Biochemist: The target is an archaeal HD/PDEase domain-containing protein.

Target sequence: MLIKDVENFAKEKHKDQVRKFVGEPYFSHLENVSNIVKEYVQKENKEEMIAIALLHDILENTKTTEEELEKNFGNKIASIVKELTTDKTESEKIGKSEYLAKKLSDKRRVSDNALLIKLADRLDNVSDLHNGKNDFAKAYAKETNHIIDTVKKERKINKIHKELIGKIKGEIEKII

Starting binder: MKLTPEELEELEKEAAALIREMGLIASDNAVQIYNQILYDIVKSGLTLEEGLEYIRRKREEWRRRKRARQ

Modelled complex:
Amino acid sequence: MLIKDVENFAKEKHKDQVRKFVGEPYFSHLENVSNIVKEYVQKENKEEMIAIALLHDILENTKTTEEELEKNFGNKIASIVKELTTDKTESEKIGKSEYLAKKLSDKRRVSDNALLIKLADRLDNVSDLHNGKNDFAKAYAKETNHIIDTVKKERKINKIHKELIGKIKGEIEKII
Amino acid sequence: MKLTPEELEELEKEAAALIREMGLIASDNAVQIYNQILYDIVKSGLTLEEGLEYIRRKREEWRRRKRARQ
């Protein structure tokens, strides 16, 4: 598996999405998340974790199917990307904030590696809220605080998780 | 670009209000949805009034889909 092929696949599937006012492609978010993940992962898992980071939103945000992911990248990568994808029925039933707090706190639903990717994803999103004085940024920061405080309370987390949470908390403090 | 900083701030508030009405503030996609709305307005060269109408149409589309799910 070549990381360049994963990048090209993700770029094509997300090609009509943008990240910022000035038209930065959505792939820049995926690239940022992959770079955060690259900083923390062990050498033997590195390529796999980078691939998952680049693909983490593909079932959520594109027409790509789980079967297409399995055929292109194998069952392990497809399974973890599925793990990262919202259960819309449960999310609508209990609300997004509570859904994420419960799901990410449950190691049986979200593995330590999947949690790492979710934290890197949240860090990049929080970091992207420049001039964080508007209502959206403050609300997003408050909901993020709730989610990560619940994860810290309800789940045994590793050193990497703690470091990413510390960075997320640092970005939230610039907003609130 | 035709929008002043003050006009852009008003559009930001309306986009945020839409995302809150949708119940999506906490979602992993919230920032992406927020940015997409504002990007569509800016890229299209819309005035403040046209941008507000764009957001209003998105709100009505979402409300229609919500009613259809009942």
């Amino acid at each position: 598996m070549l990381i360049k092929d994963v990048e090209n696949f993700a770029k094509e599937k997300h090609k009509d999405q943008v990240r910022k006012f000035v038209g930065e492609p959505y792939f820049s978010h995926l690239e940022n998340v992959s770079n955060i993940v690259k900083e923390y992962v062990q050498k033997e898992n590195k390529e796999e974790m980078i691939a998952i980071a680049l693909l983490h939103d593909i079932l959520e945000n594109t027409k790509t199917t789980e079967e297409e992911l399995e055929k292109n990248f194998g069952n392990k990568i497809a399974s973890i990307v599925k793990e990262l994808t919202t259960d819309k029925t449960e999310s609508e039933k209990i609300g997004k904030s509570e859904y994420l707090a419960k799901k990410l706190s449950d190691k049986r639903r979200v593995s330590d590696n999947a949690l790492l990717i979710k934290l890197a994803d949240r860090l990049d999103n929080v970091s992207d809220l420049h001039n964080g004085k508007n209502d959206f940024a403050k609300a997003y920061a408050k909901e993020t605080n709730h989610i990560i405080d619940t994860v810290k309370k309800e789940r045994k987390i590793n050193k990497i998780h703690k470091e990413l949470i510390g960075k997320i908390k640092g970005e939230i403090e610039k907003i609130i | 670009m035709k929008l002043t900083p003050e006009e852009l701030e008003e559009l930001e508030k309306e986009a945020a209000a839409l995302i809150r009405e949708m119940g999506l503030i906490a979602s992993d996609n919230a920032v992406q949805i927020y940015n997409q709305i504002l990007y569509d307005i800016v890229k299209s060269g819309l005035t403040l009034e046209e941008g507000l109408e764009y957001i209003r149409r998105k709100r009505e589309e979402w409300r229609r889909r919500k009613r259809a799910r009942q």

Structural biologist: Every structure and outcome here is a model's prediction, and none is an experimental measurement.

Biochemist: In which direction does isoleucine in place of the binder's Ala30 push binding?

Structural biologist: Sharply downward, by prediction. Ala30, at the start of helix 2, sits against the target's Phe136 and Tyr140. The variant has no reliable docked structure, which suggests little room beside those rings.

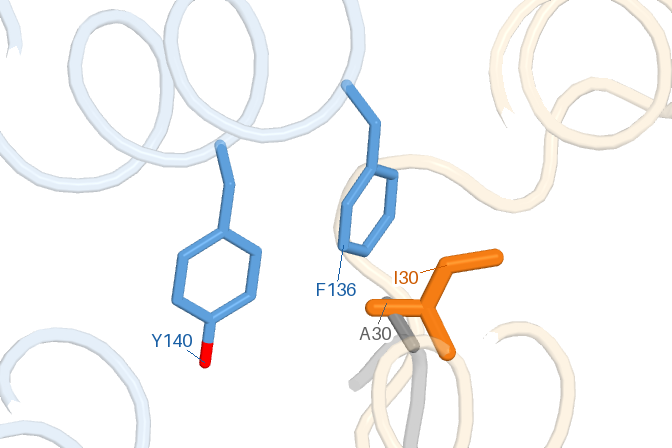
Isoleucine in place of Ala30 near the target's Phe136 and Tyr140, with the old side chain gray, the new orange and target residues blue. In every panel, a dashed line is a polar contact in that particular model; a bond that most other predictions lack is treated as absent in the text.

Biochemist: If I introduce valine in place of Ala30 and phenylalanine in place of Leu38, does binding go down?

Structural biologist: Yes, the predicted drop is large, and placement becomes uncertain. Valine may crowd the same rings, but Leu38 in helix 2 touches the target's Phe21, so either change could be responsible.

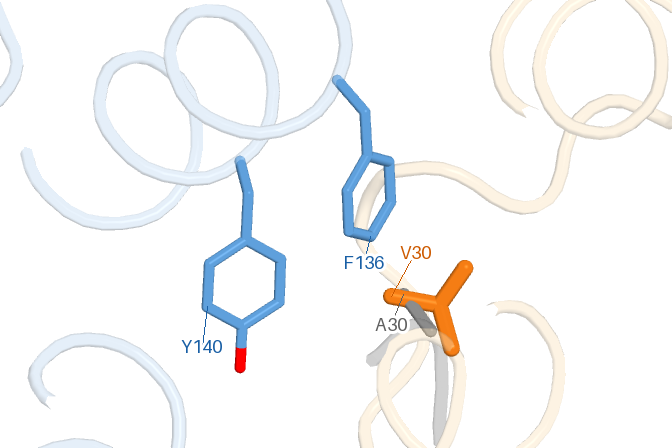
Valine in place of Ala30, with the target's Phe136 and Tyr140.

Biochemist: Would isoleucine in place of Gly23 hurt how this binder sticks?

Structural biologist: Yes, it's predicted to hurt badly, leaving no trustworthy complex. This loop glycine only grazes the target's Lys96, so contacts explain little. Perhaps the loop needs a backbone turn that suits glycine.

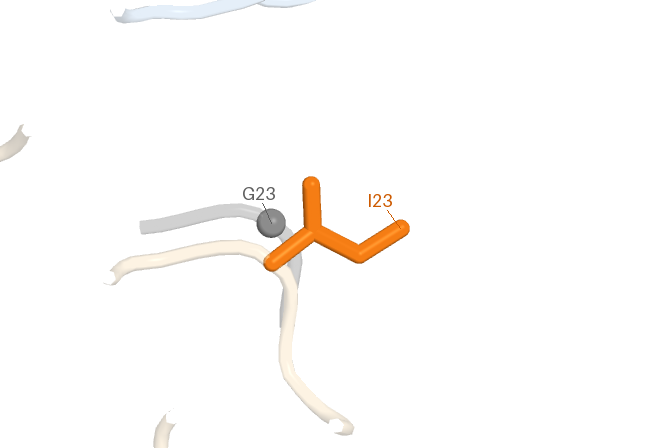
Isoleucine in place of Gly23, with no target residue close enough to draw.

Biochemist: Is tyrosine in place of Ala26, with glutamate in place of Tyr39, bad news for binding?

Structural biologist: Yes, very bad news in the model, which cannot settle on a position. Ala26, in the loop, nestles against the target's Lys96, Ser97 and Glu143, its backbone hydrogen-bonding to Arg122. The binder's Tyr39, in helix 2, covers the target's Val18, Phe21, Val22 and Gly23. Crowding at the first site or charge at the greasy second could explain it.

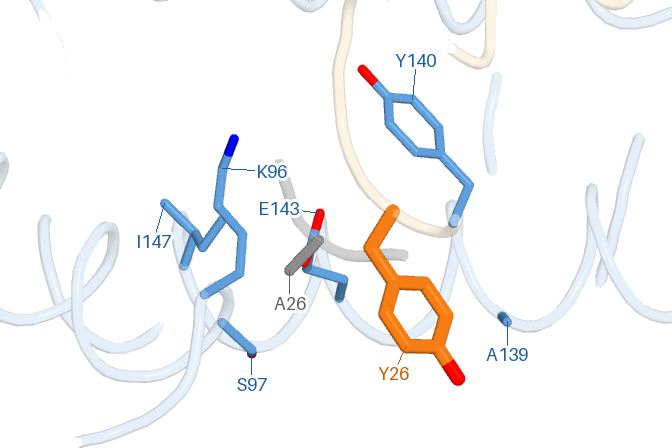
Tyrosine in place of Ala26, with target residues including Lys96, Ser97 and Glu143.

Biochemist: Aspartate in place of Ile25: keep or toss?

Structural biologist: Toss; predicted binding is far worse, with no dependable docking. This loop isoleucine lies against the target's Phe136, Ala139 and Glu143. Aspartate would probably forfeit hydrophobic contact and repel that glutamate.

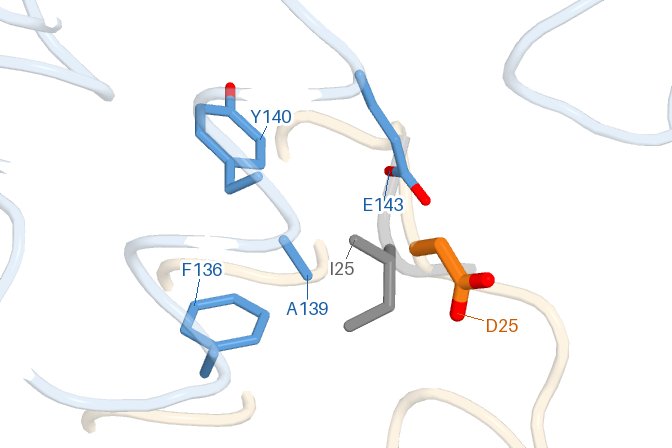
Aspartate in place of Ile25, with the target's Phe136, Ala139, Tyr140 and Glu143.

Biochemist: Which way does binding move with phenylalanine in place of Leu8 and alanine in place of Ile19?

Structural biologist: Steeply downward in the prediction, with no convincing arrangement. Both belong to helix 1, where Leu8 meets the target's Phe21 and Ile19 its Phe136. Extra bulk at one or a gap at the other might be the cause.

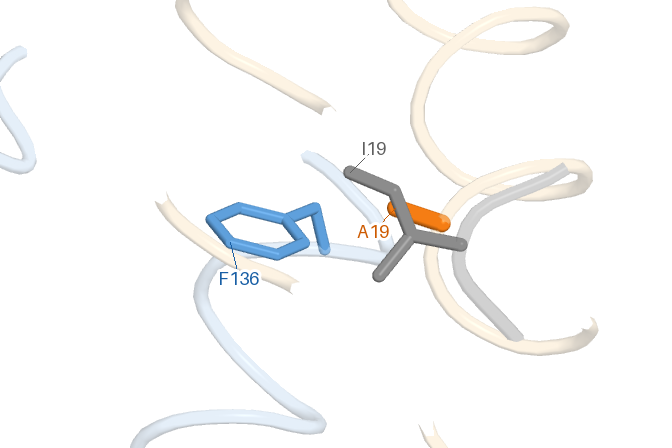
Alanine in place of Ile19, laid onto the earlier design's pose beside the target's Phe136.

Biochemist: If I put glutamine in place of both Asn29 and Asn35, does binding fall?

Structural biologist: Yes, it's expected to fall a long way, and the complex is unresolved. The loop's Asn29 hydrogen-bonds to the target's Asn61. Asn35, in helix 2, bonds to the backbone of the target's Arg19 and touches Lys20. Longer amides may overshoot, though neither change is isolated.

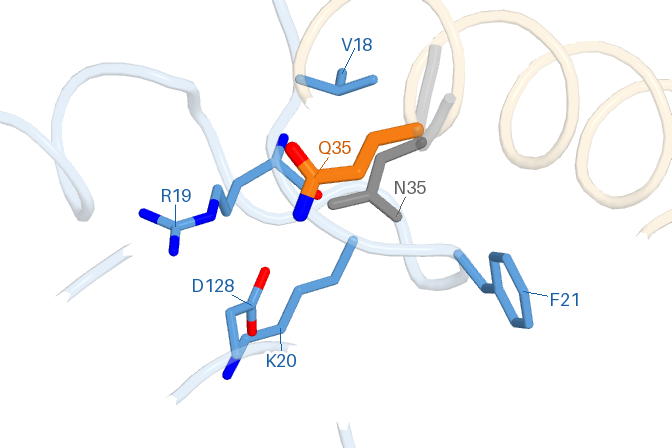
Glutamine in place of Asn35, laid onto the earlier design's pose near the target's Arg19 and Lys20.

Biochemist: Would leucine in place of Tyr39 hurt?

Structural biologist: No, likely no real effect. Leucine retains the target's Val18 but gives up Phe21, Val22 and Gly23, so the ring's wider coverage seems dispensable. The starting sequence remains the working design.

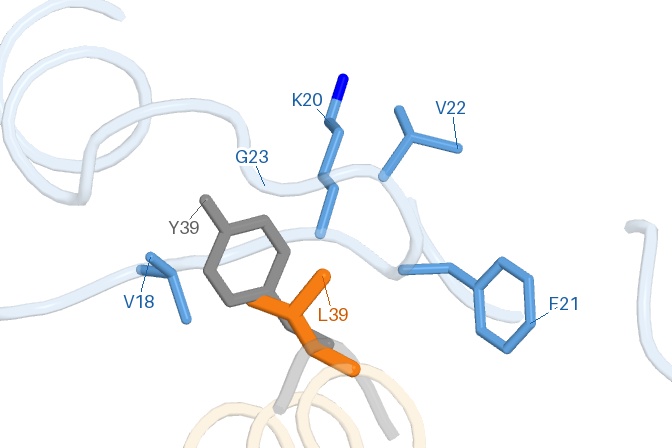
Leucine in place of Tyr39, with the target's Val18, Phe21, Val22 and Gly23.

Biochemist: Is proline in place of Val31 bad news?

Structural biologist: No, it's predicted to be good news, and this becomes the working design. Proline touches the same target residues: Asn125, Leu129, Phe136 and Tyr140. Sitting in the first turn of helix 2, it may stiffen the backbone usefully. The binder's Asp28 backbone gains a hydrogen bond to the target's Tyr140, and its Gln32 gains one to Asn125, though some other contacts fade.

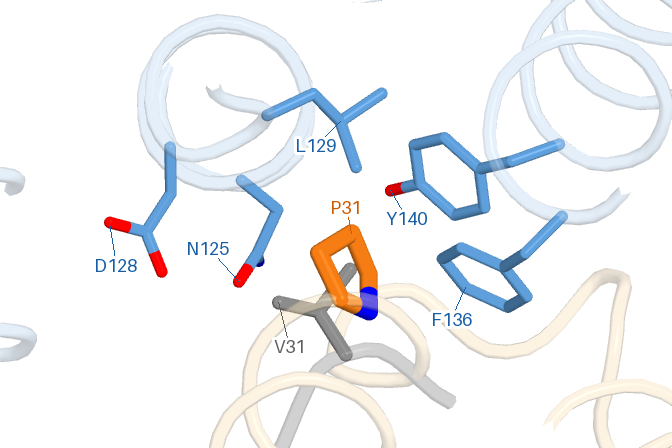
Proline in place of Val31, with the target's Asn125, Leu129, Phe136 and Tyr140.

Biochemist: Tyrosine in place of Ser27: keep or toss?

Structural biologist: Toss; modelled binding worsens greatly. The loop serine just brushes the target's Lys96, Arg122 and Tyr140, whereas tyrosine lies against Thr86 and Lys96 and hydrogen-bonds to Ser91. Those added contacts don't explain the loss.

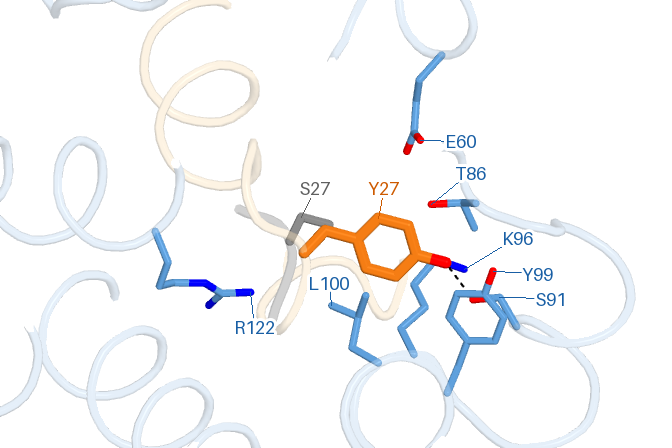
Tyrosine in place of Ser27, with target residues including Thr86, Ser91 and Lys96.

Biochemist: Where do valine in place of Tyr34 and leucine in place of Lys43 push binding?

Structural biologist: Far downward, the model says, with no credible docking. Both are in helix 2. Tyr34 rests on the target's Phe136 and hydrogen-bonds to Asn134, while Lys43 has no lasting partner. Losing the ring is a plausible but unproven cause.

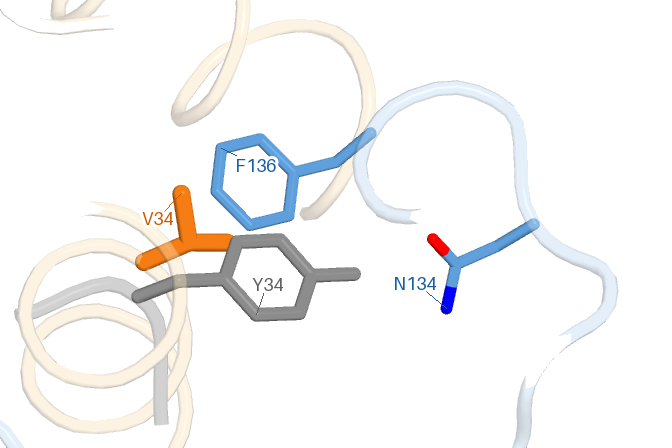
Valine in place of Tyr34, with the target's Asn134 and Phe136.

Biochemist: If I introduce asparagine in place of Tyr34 and glutamate in place of Lys43, does binding drop?

Structural biologist: Yes, it's predicted to drop, though less drastically. Asparagine still reaches the target's Phe136 but loses the bond to Asn134, and glutamate finds no steady partner. Tyrosine's reach may matter, but both variants also alter the binder's Lys43.

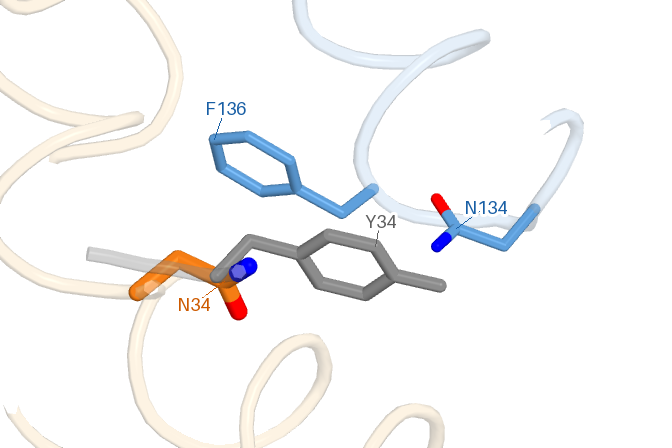
Asparagine in place of Tyr34, with the target's Asn134 and Phe136.

Biochemist: Would glutamine in place of Glu12 and glutamate in place of Asp40 hurt?

Structural biologist: No, predicted binding is about the same, so the working design stands. Position 12, in helix 1, skims the target's Asn134 either way. Position 40, in helix 2, loses touch with the target's Phe21. Both seem peripheral.

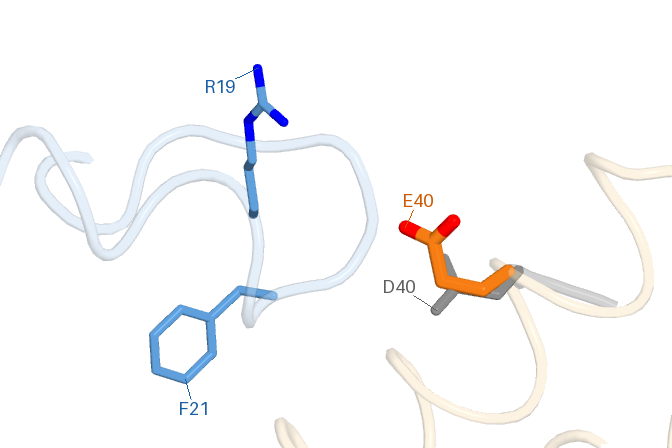
Glutamate in place of Asp40, with the target's Arg19 and Phe21.

Biochemist: Is arginine in place of Lys2, with histidine in place of Asn35, bad news?

Structural biologist: No, it's good news by prediction, and both join the working design. Position 2, near the amino terminus, has no steady target contact either way. Asn35 by now only grazes the target's Asp128, whereas histidine leans on Lys20, and the binder's Leu8 regains the target's Phe21. The ring may fill that space better, but the changes come together, so credit is uncertain.

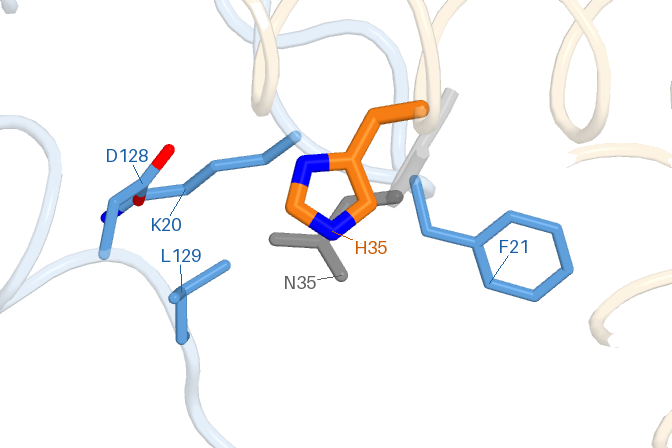
Histidine in place of Asn35, with the target's Lys20, Phe21, Asp128 and Leu129.

Biochemist: Methionine in place of Ala16 and leucine in place of Ile19: keep or toss?

Structural biologist: Keep both in the working design; computed binding improves. Both original helix 1 residues touch the target's Phe136. Methionine holds that contact and extends to Asp135, while leucine draws back to a faint touch. The longer methionine may cover this patch better, though neither change appears alone.

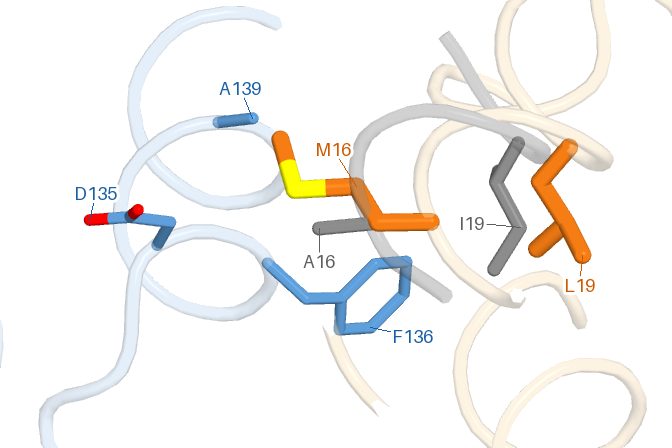
Methionine in place of Ala16 and leucine in place of Ile19, with the target's Asp135, Phe136 and Ala139.

Biochemist: In which direction do asparagine in place of Ser27 and threonine in place of Leu38 push binding?

Structural biologist: Strongly downward, as modelled. Ser27 now rests against the target's Lys96, which asparagine merely brushes. Threonine loses Leu38's contact with the target's Phe21, and the binder's Leu8 lets go of that ring too. Uncovering it may be costly, but either change could contribute.

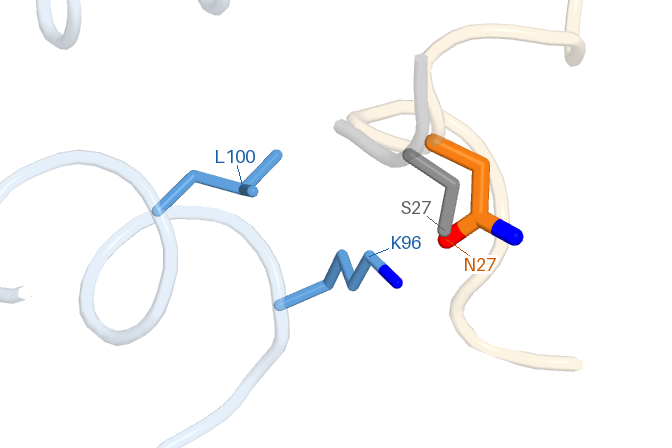
Asparagine in place of Ser27, with the target's Lys96 and Leu100.

Biochemist: Which design comes out best overall?

Structural biologist: The one carrying Arg2, Met16, Leu19, Pro31 and His35. It is predicted to bind far better than the start, with a confidently modelled interface.

Final binder: MRLTPEELEELEKEAMALLREMGLIASDNAPQIYHQILYDIVKSGLTLEEGLEYIRRKREEWRRRKRARQ

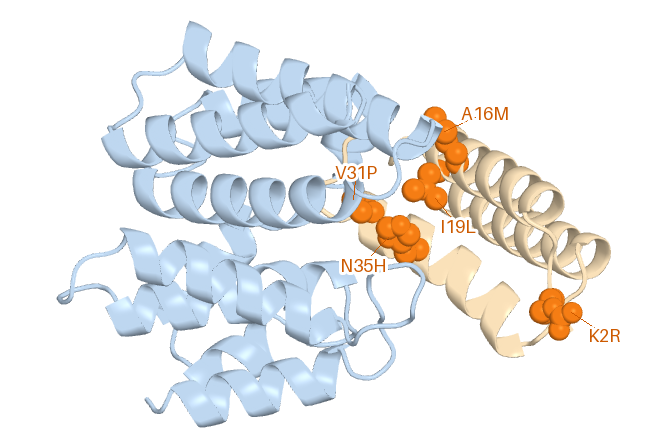
The final complex, with the target pale blue, the binder pale orange and side chains that differ from the start as orange spheres.

Biochemist: What does this target want from a binder?

Structural biologist: The predictions favor hydrophobic cover for two patches. Around the target's Phe136 and Tyr140, the binder offers a small Ala30, a rigid Pro31, nonpolar Met16 and Ile25, and aromatic Tyr34. Around the target's Phe21, it offers Leu8, His35, Leu38 and Val42, while position 39 nearby accepts tyrosine or leucine.

The binder's loop supplies polar anchors, with Asp28 forming salt bridges to the target's Lys118 and Arg122, and Asn29 hydrogen-bonding to Asn61. The predictions argue against bulk at the binder's Gly23, Ser27 and Ala30, and against an acid at Ile25. Less certainly, because those changes come paired with others, they also discourage enlarging Ala26, lengthening Asn29, shrinking Tyr34 or making position 38 small and polar.